User: The target is a bacterial GNAT family acetyltransferase: MWPNKPLTYVELPDDKNGKHLGLYVNDTLTSIVSLFTVNNEVQFRKFATLVEFQGLGYGTVLLQKVIVSAKKEGTRKLWCNARVEKSTFYEKFDLKPTNKKFEKGGIQYIVMERLFTSS

The starting design is an 83-residue minibinder: GIYIFELRFNSRGEPVVEGEFEDDDDEEALREFLAELARVFRSFGDFDEDEVYRLFDRRFVRRNKAAVRRFRALLRDALDDDD

Backbone model:
Amino acid sequence: MWPNKPLTYVELPDDKNGKHLGLYVNDTLTSIVSLFTVNNEVQFRKFATLVEFQGLGYGTVLLQKVIVSAKKEGTRKLWCNARVEKSTFYEKFDLKPTNKKFEKGGIQYIVMERLFTSS
Amino acid sequence: GIYIFELRFNSRGEPVVEGEFEDDDDEEALREFLAELARVFRSFGDFDEDEVYRLFDRRFVRRNKAAVRRFRALLRDALDDDD
Repeated sequence: MWPNKPLTYVELPDDKNGKHLGLYVNDTLTSIVSLFTVNNEVQFRKFATLVEFQGLGYGTVLLQKVIVSAKKEGTRKLWCNARVEKSTFYEKFDLKPTNKKFEKGGIQYIVMERLFTSS
Repeated sequence: GIYIFELRFNSRGEPVVEGEFEDDDDEEALREFLAELARVFRSFGDFDEDEVYRLFDRRFVRRNKAAVRRFRALLRDALDDDD
């Protein structure tokens, strides 16, 4: 029975349509990222910053917002399919490489994850 | 200034936008742009970035050419990373 389940554990509802974030700098949408929640784990995808605004920290601002939000929502895990060539960037946000590697379209990917739940 | 918006979809499939907007930011025009973005984000995994102009209302594109062009560039980069 749903009414008898204790609320000792907060669960994020599944959201396969996604939550989409954008960063405006003045009048310009400079960066985007999309978040998908399944089983209290959040995957982020489509993380991009306009090429003329790269190297200015805007992608970092947006991903930090994602992390703060994930902590507030009680997210169990934040993860992504990272291109191996870009994977070290995510380590600054405490995402760690996993042993899950794959290739798609001639590009090498590694799953990167950050666990928020501690006992 | 710098600000972040969040766009999601409610149980009826309707876009919901949250963000910190200043009163003098012409909130109505920004809300219109974000509503058009919702149509694109709803289809986000199912289109080519060259099709972005077809997903926006044509009248909106004419009024917002630079913004739509920049968003197309973001989508191209985002789709390349996700492929």

Where does it sit?

Expert: Its first strand pairs with the target strand carrying His20, Gly22 and Tyr24, with its first helix alongside. Its fourth helix covers target Leu29, Ile32 and Leu50, and its acidic tail reaches target Arg45, Lys46 and Arg83. All structures and binding outcomes here are computed predictions, not measurements.

User: The starting design is our template until something beats it. Binder Ile4 touches target Leu23, Leu62 and Lys65, Phe5 touches target Gly22, Tyr24 and Leu29, and Asp80's backbone hydrogen-bonds to target Arg83. With I4A, F5W and D80P, would the complex be more or less stable?

Expert: Far less stable, by prediction, with no reliable pose. Lost packing, crowding by tryptophan or helix strain from proline could each contribute.

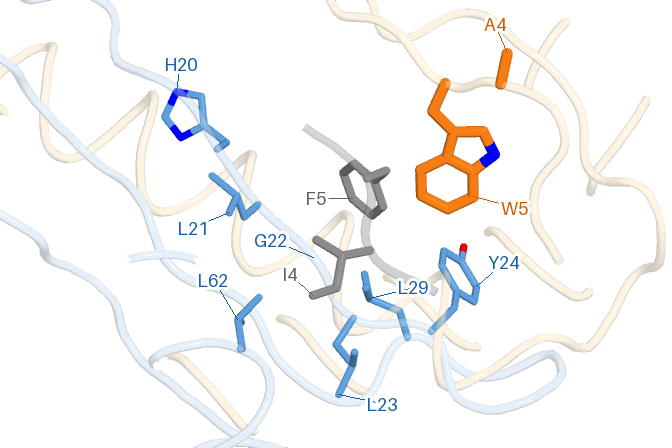
F5W and I4A overlaid on the template's pose near target Leu23, Tyr24 and Leu62, with old side chains gray, new ones orange and target residues blue. The close-ups each come from a single predicted structure, whose polar contacts are dashed; the description keeps to bonds found in a majority of the models.

User: Do I4N, D80E and D83L bring about stronger binding? Besides Ile4 and Asp80, they replace Asp83, whose backbone bonds to target Tyr109.

Expert: No, predicted binding weakens greatly, and the binder shifts. Leu83 meets target Asn81, Phe102, Lys104 and Tyr109, but Asn4 only grazes target Lys65, and Glu80 target Arg83. Polar asparagine probably suits the target's leucine patch poorly.

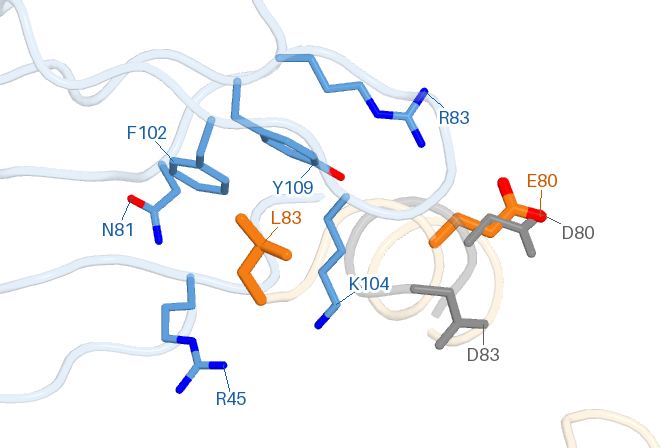
D83L and D80E near target Arg83, Phe102 and Tyr109, with the template overlaid on the new pose.

User: Binder Phe33 rests on target Tyr24, and Leu74 nestles among target Leu29, Ile32, Ala48 and Leu50. Can a candidate with F33D, L74P and the tail substitution D83A out-bind the template?

Expert: No, it is predicted to fall short. In a shifted pose, Asp33 and Pro74 hardly reach the target, and Ala83 has no lasting contact. Losing two hydrophobic side chains and putting proline in a helix are plausible causes.

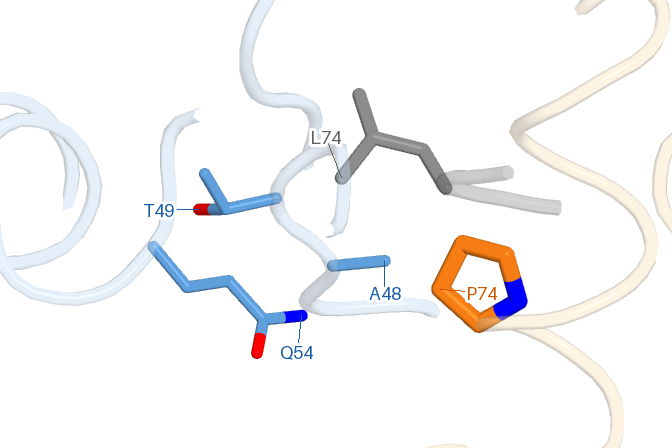
L74P near target Ala48, Thr49 and Gln54, with the template overlaid on the new pose.

User: What's the binding outcome of F5I alone, replacing the ring that lies over target Gly22?

Expert: A large predicted reduction, with no dependable pose. Glycine leaves a hollow beside target Tyr24 and Leu29 that phenylalanine probably fills better than a short, branched side chain.

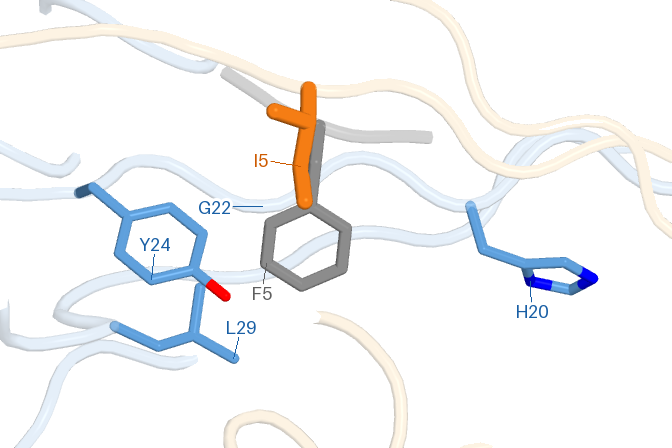
F5I near target Gly22, Tyr24 and Leu29.

User: Binder Ala73 just brushes target Leu50, and Asp77 skims target Ala48, Thr49 and Val51. Binder Ile2 touches target Leu23 and Val25. Would I2V, A73R and D77M make the complex more or less stable?

Expert: More stable in the model, so this becomes the template. Val2 keeps target Val25, Arg73 lies against target Leu50 and forms a salt bridge with Glu52, and Met77 covers target Thr49, Leu50 and Val51. Better coverage of that loop likely helps, though no substitution is tested separately.

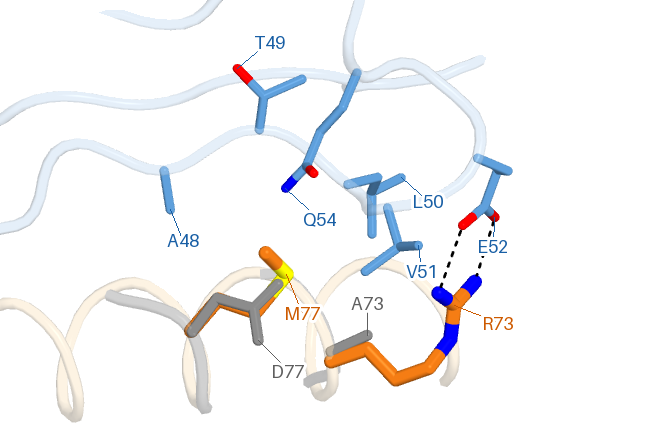
D77M and A73R near target Thr49, Leu50, Val51 and Glu52.

User: Binder Ala78 now sits against target Ile32 and Lys46, Asp81 pairs with target Arg83, and Phe33 still touches target Tyr24. Do F33A, A78Q and D81L strengthen binding?

Expert: No, predicted binding weakens sharply, and no clear pose emerges. A ring and a charge are removed, and glutamine may be too bulky for alanine's spot.

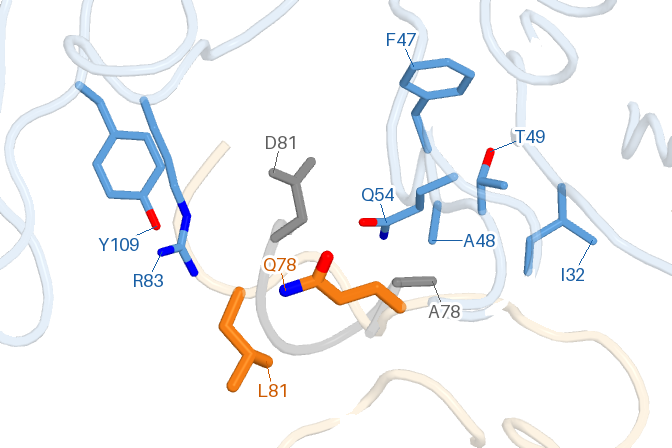
D81L and A78Q overlaid on the template's pose near target Ile32 and Arg83.

User: Can D80A out-bind the template? Binder Asp80 has that backbone bond to target Arg83.

Expert: No, the prediction is a tie, and the template stays. Ala80 makes no persistent contact, suggesting the bond matters little.

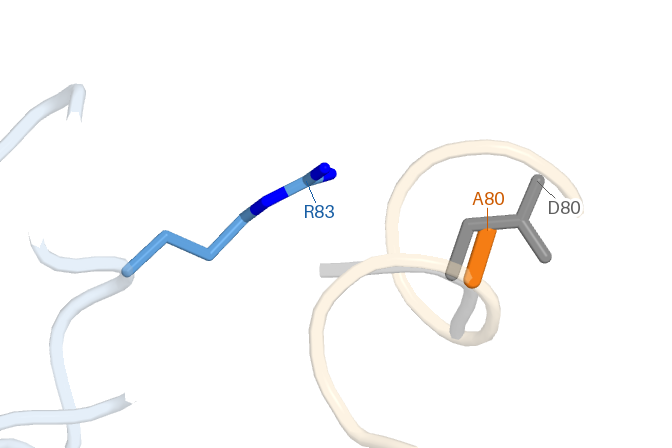
D80A beside target Arg83.

User: Binder Leu7 pairs backbone to backbone with target His20. What's the outcome of L7T?

Expert: A large reduction in predicted binding. Thr7 keeps the pairing and adds a hydrogen bond to His20's backbone, but binder Ile4, Arg8 and Phe9 lose target Leu62, Lys19 and Asn17, respectively. Leucine may help seat the whole strand.

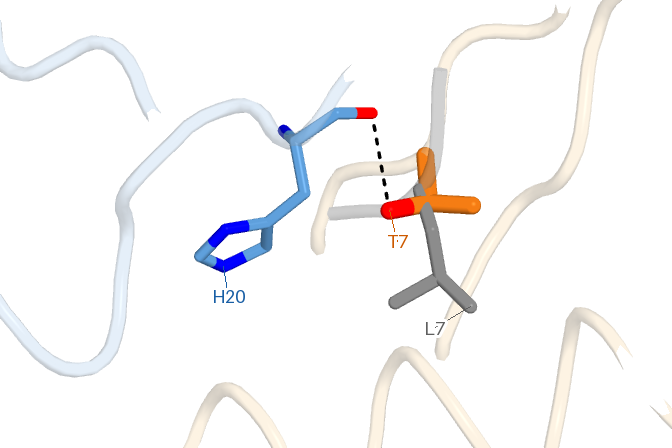
L7T beside target His20.

User: If L7E went into that spot opposite target His20, would the complex be more or less stable?

Expert: Much less stable, according to the model, which finds no convincing pose. Together with threonine, this suggests position 7 needs a hydrophobic side chain.

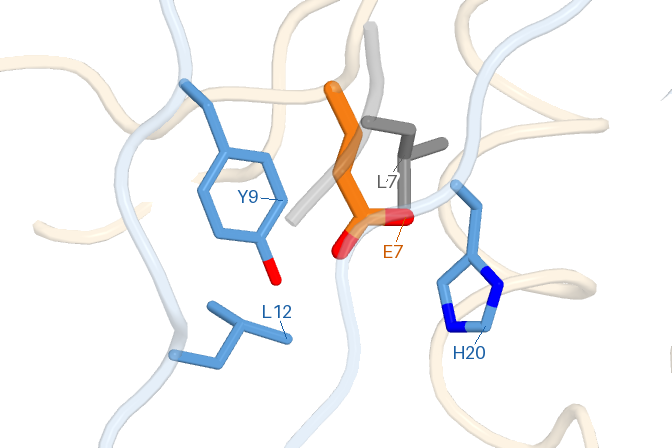
L7E near target Tyr9, Leu12 and His20.

User: Binder Glu6 forms a salt bridge with target Lys19 and touches Leu21. Does E6W bring stronger binding?

Expert: No, computed binding is far weaker. Trp6 lies against target Lys19, Leu21 and Lys65, but the salt bridge goes and binder Ile4 loses target Leu62. Extra bulk apparently cannot replace the matching charge.

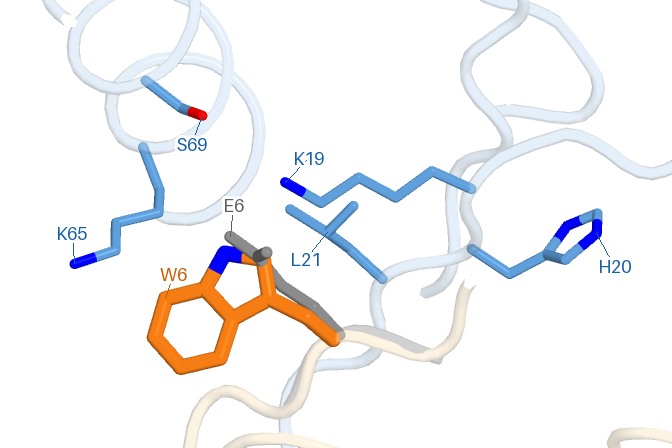
E6W near target Lys19, Leu21 and Lys65.

User: Binder Ile4 contacts target Leu23, Leu62 and Lys65, Phe33 target Tyr24, and Asp83 now pairs with target Lys104. Can I4V, F33V and D83G together out-bind the template?

Expert: No, they are expected to fall short. Val4 trades target Leu23 for Leu21, Val33 and Gly83 make only glancing contacts, and binder Asp81 loses target Arg83. Thinner packing and lost tail salt bridges may share the blame.

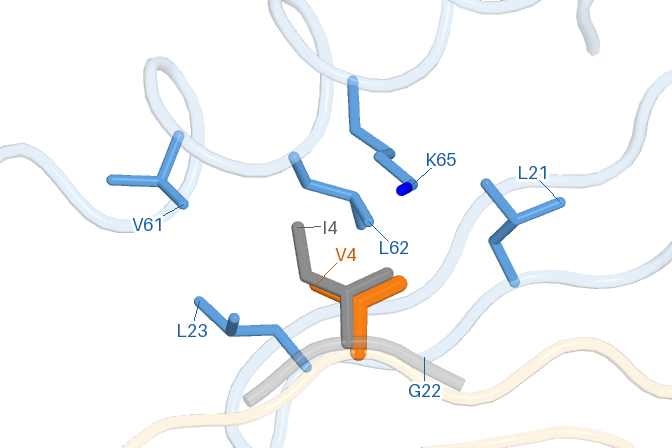
I4V near target Leu21, Leu23, Leu62 and Lys65.

User: Binder Leu30 leans on target Tyr24. What's the binding outcome of L30I?

Expert: A predicted improvement, making this the new template. Ile30 still touches target Tyr24, while binder Val2, Phe33 and Asp81 lose target Val25, Tyr24 and Arg83, respectively. The contacts don't explain the gain.

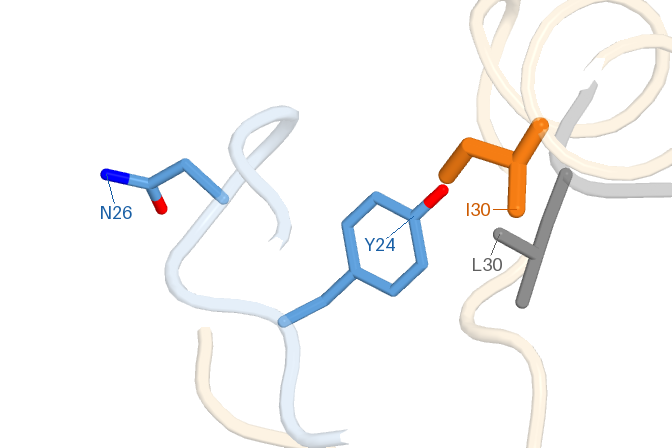
L30I near target Tyr24 and Asn26.

User: Binder Asp26 has no regular partner, Met77 covers target Thr49 through Val51, and Asp83 now engages target Arg45, Asn81 and Tyr109. Would D26R, M77A and D83Q leave the complex more or less stable?

Expert: Less stable, as modelled. Arg26 gains a salt bridge with target Asp27, but Ala77 and Gln83 scarcely touch the target. The losses at loop and tail probably outweigh the new pair.

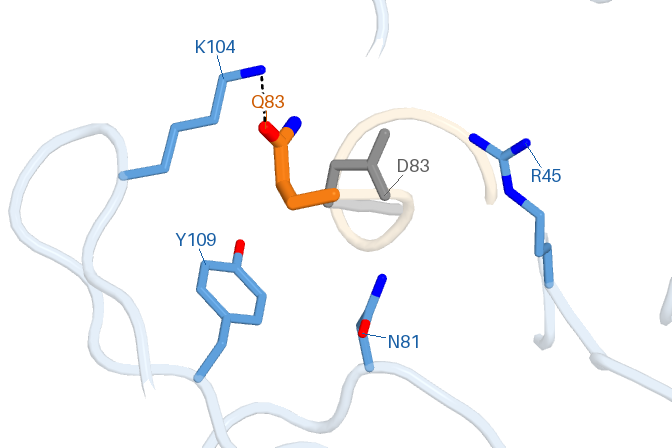
D83Q near target Arg45, Asn81, Lys104 and Tyr109.

User: Does M77A strengthen binding when combined with K65P and L79Y? The binder's own Lys65 has no consistent contact, and Leu79 grazes target Lys46.

Expert: No, predicted binding weakens. Pro65 also lacks a partner, Ala77 skims target Ala48 and Thr49, and Tyr79 skims target Arg83 and Tyr109. Lost methionine packing or a proline-distorted helix could be responsible.

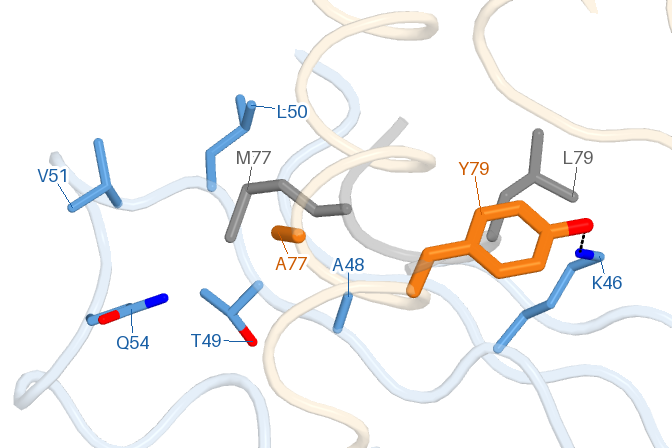
M77A and L79Y near target Lys46, Thr49, Leu50 and Val51.

User: In this template, binder Glu6 rests against target Lys19 and Leu21. Can the E6R candidate out-bind it?

Expert: No, it falls far short in the prediction. Arg6 keeps target Leu21 and pairs with target Glu73, but puts positive charge beside Lys19. As with tryptophan, removing the acid near that lysine seems costly.

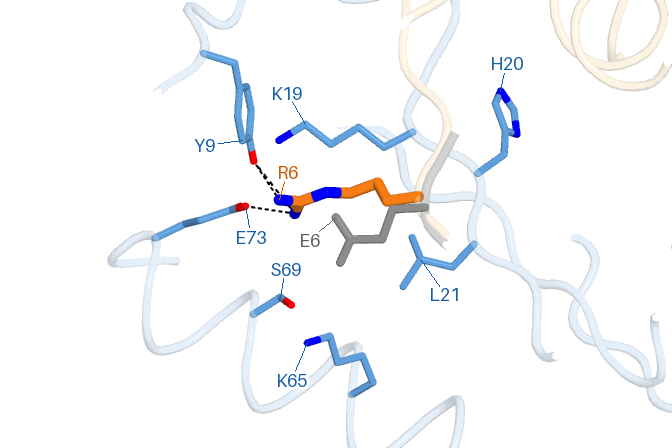
E6R near target Lys19, Leu21 and Glu73.

User: Binder Arg70 lies across target Thr28 and Leu50. What's the outcome of R70L?

Expert: A large reduction in computed binding. Leu70 retains only target Leu50, and other contacts rearrange, with binder Phe44 leaving target Lys46. Arginine's reach may be needed to span Thr28 and Leu50.

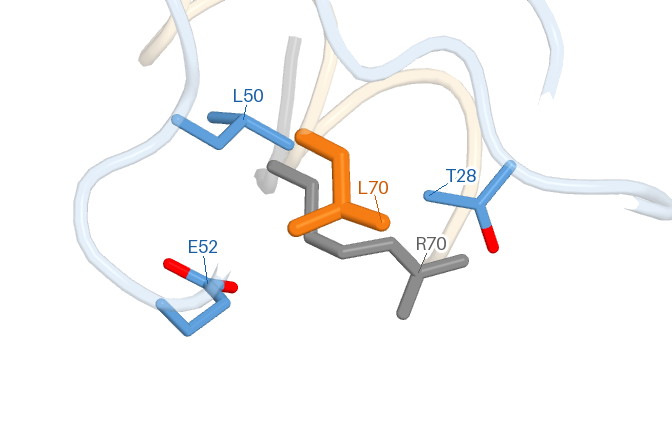
R70L near target Thr28, Leu50 and Glu52.

User: Suppose D26R, M77A and L79Y go in together, replacing the unpartnered Asp26, the loop-covering Met77 and Leu79 near target Lys46. More or less stable?

Expert: Less stable, the model predicts. Arg26 pairs with target Asp27 and Tyr79 settles against target Lys46, but Ala77 only brushes target Ala48. Every candidate with M77A fares worse, which points to methionine's value without isolating it.

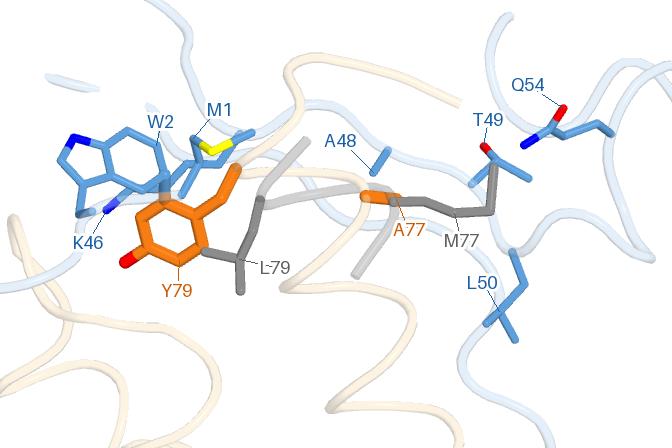
M77A and L79Y near target Lys46, Ala48 and Leu50.

User: Binder Ile4 touches target Leu21, Leu23, Leu62 and Lys65, Phe41 touches target His20, and Ala78 target Ile32 and Lys46. Do I4L, F41L and A78S bring stronger binding?

Expert: No, predicted binding roughly matches the template, which stays. Leu4 meets target Leu23 and Val61, Leu41 keeps target His20, and Ser78 keeps target Lys46. These are mild changes, and a new salt bridge from binder Asp46 to target Arg45 may offset lost packing.

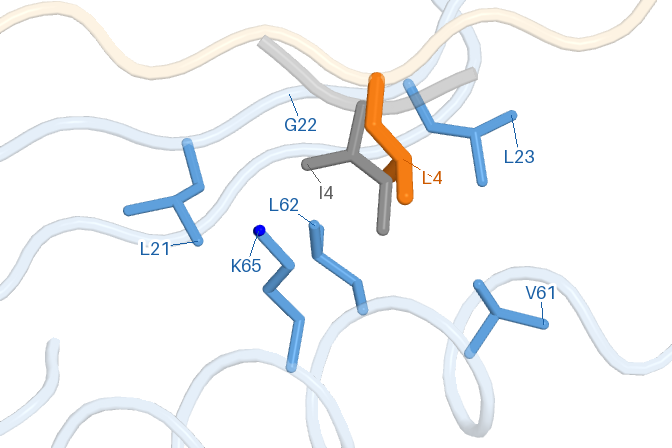
I4L near target Leu21, Leu23, Val61 and Leu62.

User: Which design is best overall?

Expert: The one carrying I2V, L30I, A73R and D77M, predicted to bind far better than the start, with a confidently modelled interface: GVYIFELRFNSRGEPVVEGEFEDDDDEEAIREFLAELARVFRSFGDFDEDEVYRLFDRRFVRRNKAAVRRFRRLLRMALDDDD

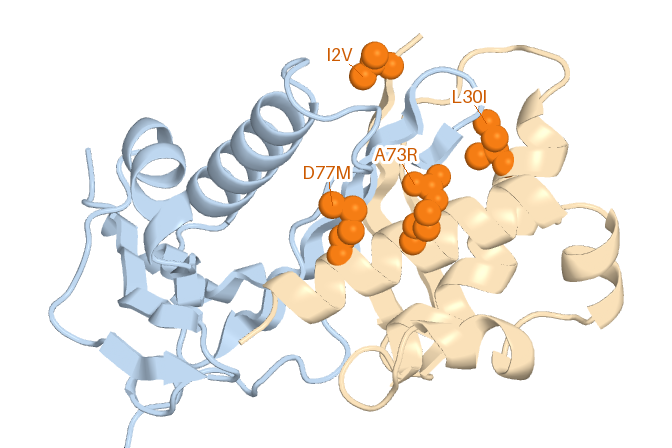
The final complex, with the target pale blue, the binder pale orange and side chains that differ from the start as orange spheres.

User: What does this target want from a binder?

Expert: The predictions favor a binder strand paired along target His20 to Tyr24, with isoleucine or perhaps leucine at position 4, phenylalanine at 5 over target Gly22, glutamate at 6 beside target Lys19, and leucine at 7. Against target Tyr24, they prefer isoleucine to leucine at binder position 30.

On the fourth helix, they favor Arg70 and, on evidence from combined substitutions, hydrophobic Leu74 and Met77 around target Leu50, Arg73 facing target Glu52, and a small residue at 78. An acidic tail appears to suit target Arg45, Lys46 and Lys86, although binder Asp80 is dispensable.

They disfavor isoleucine at 5, tryptophan or arginine at 6, polar residues at 7 and leucine at 70, and, less directly, small or polar residues at 4 and proline in the fourth helix. An added hydrogen bond or salt bridge is not expected to help much if it costs existing packing.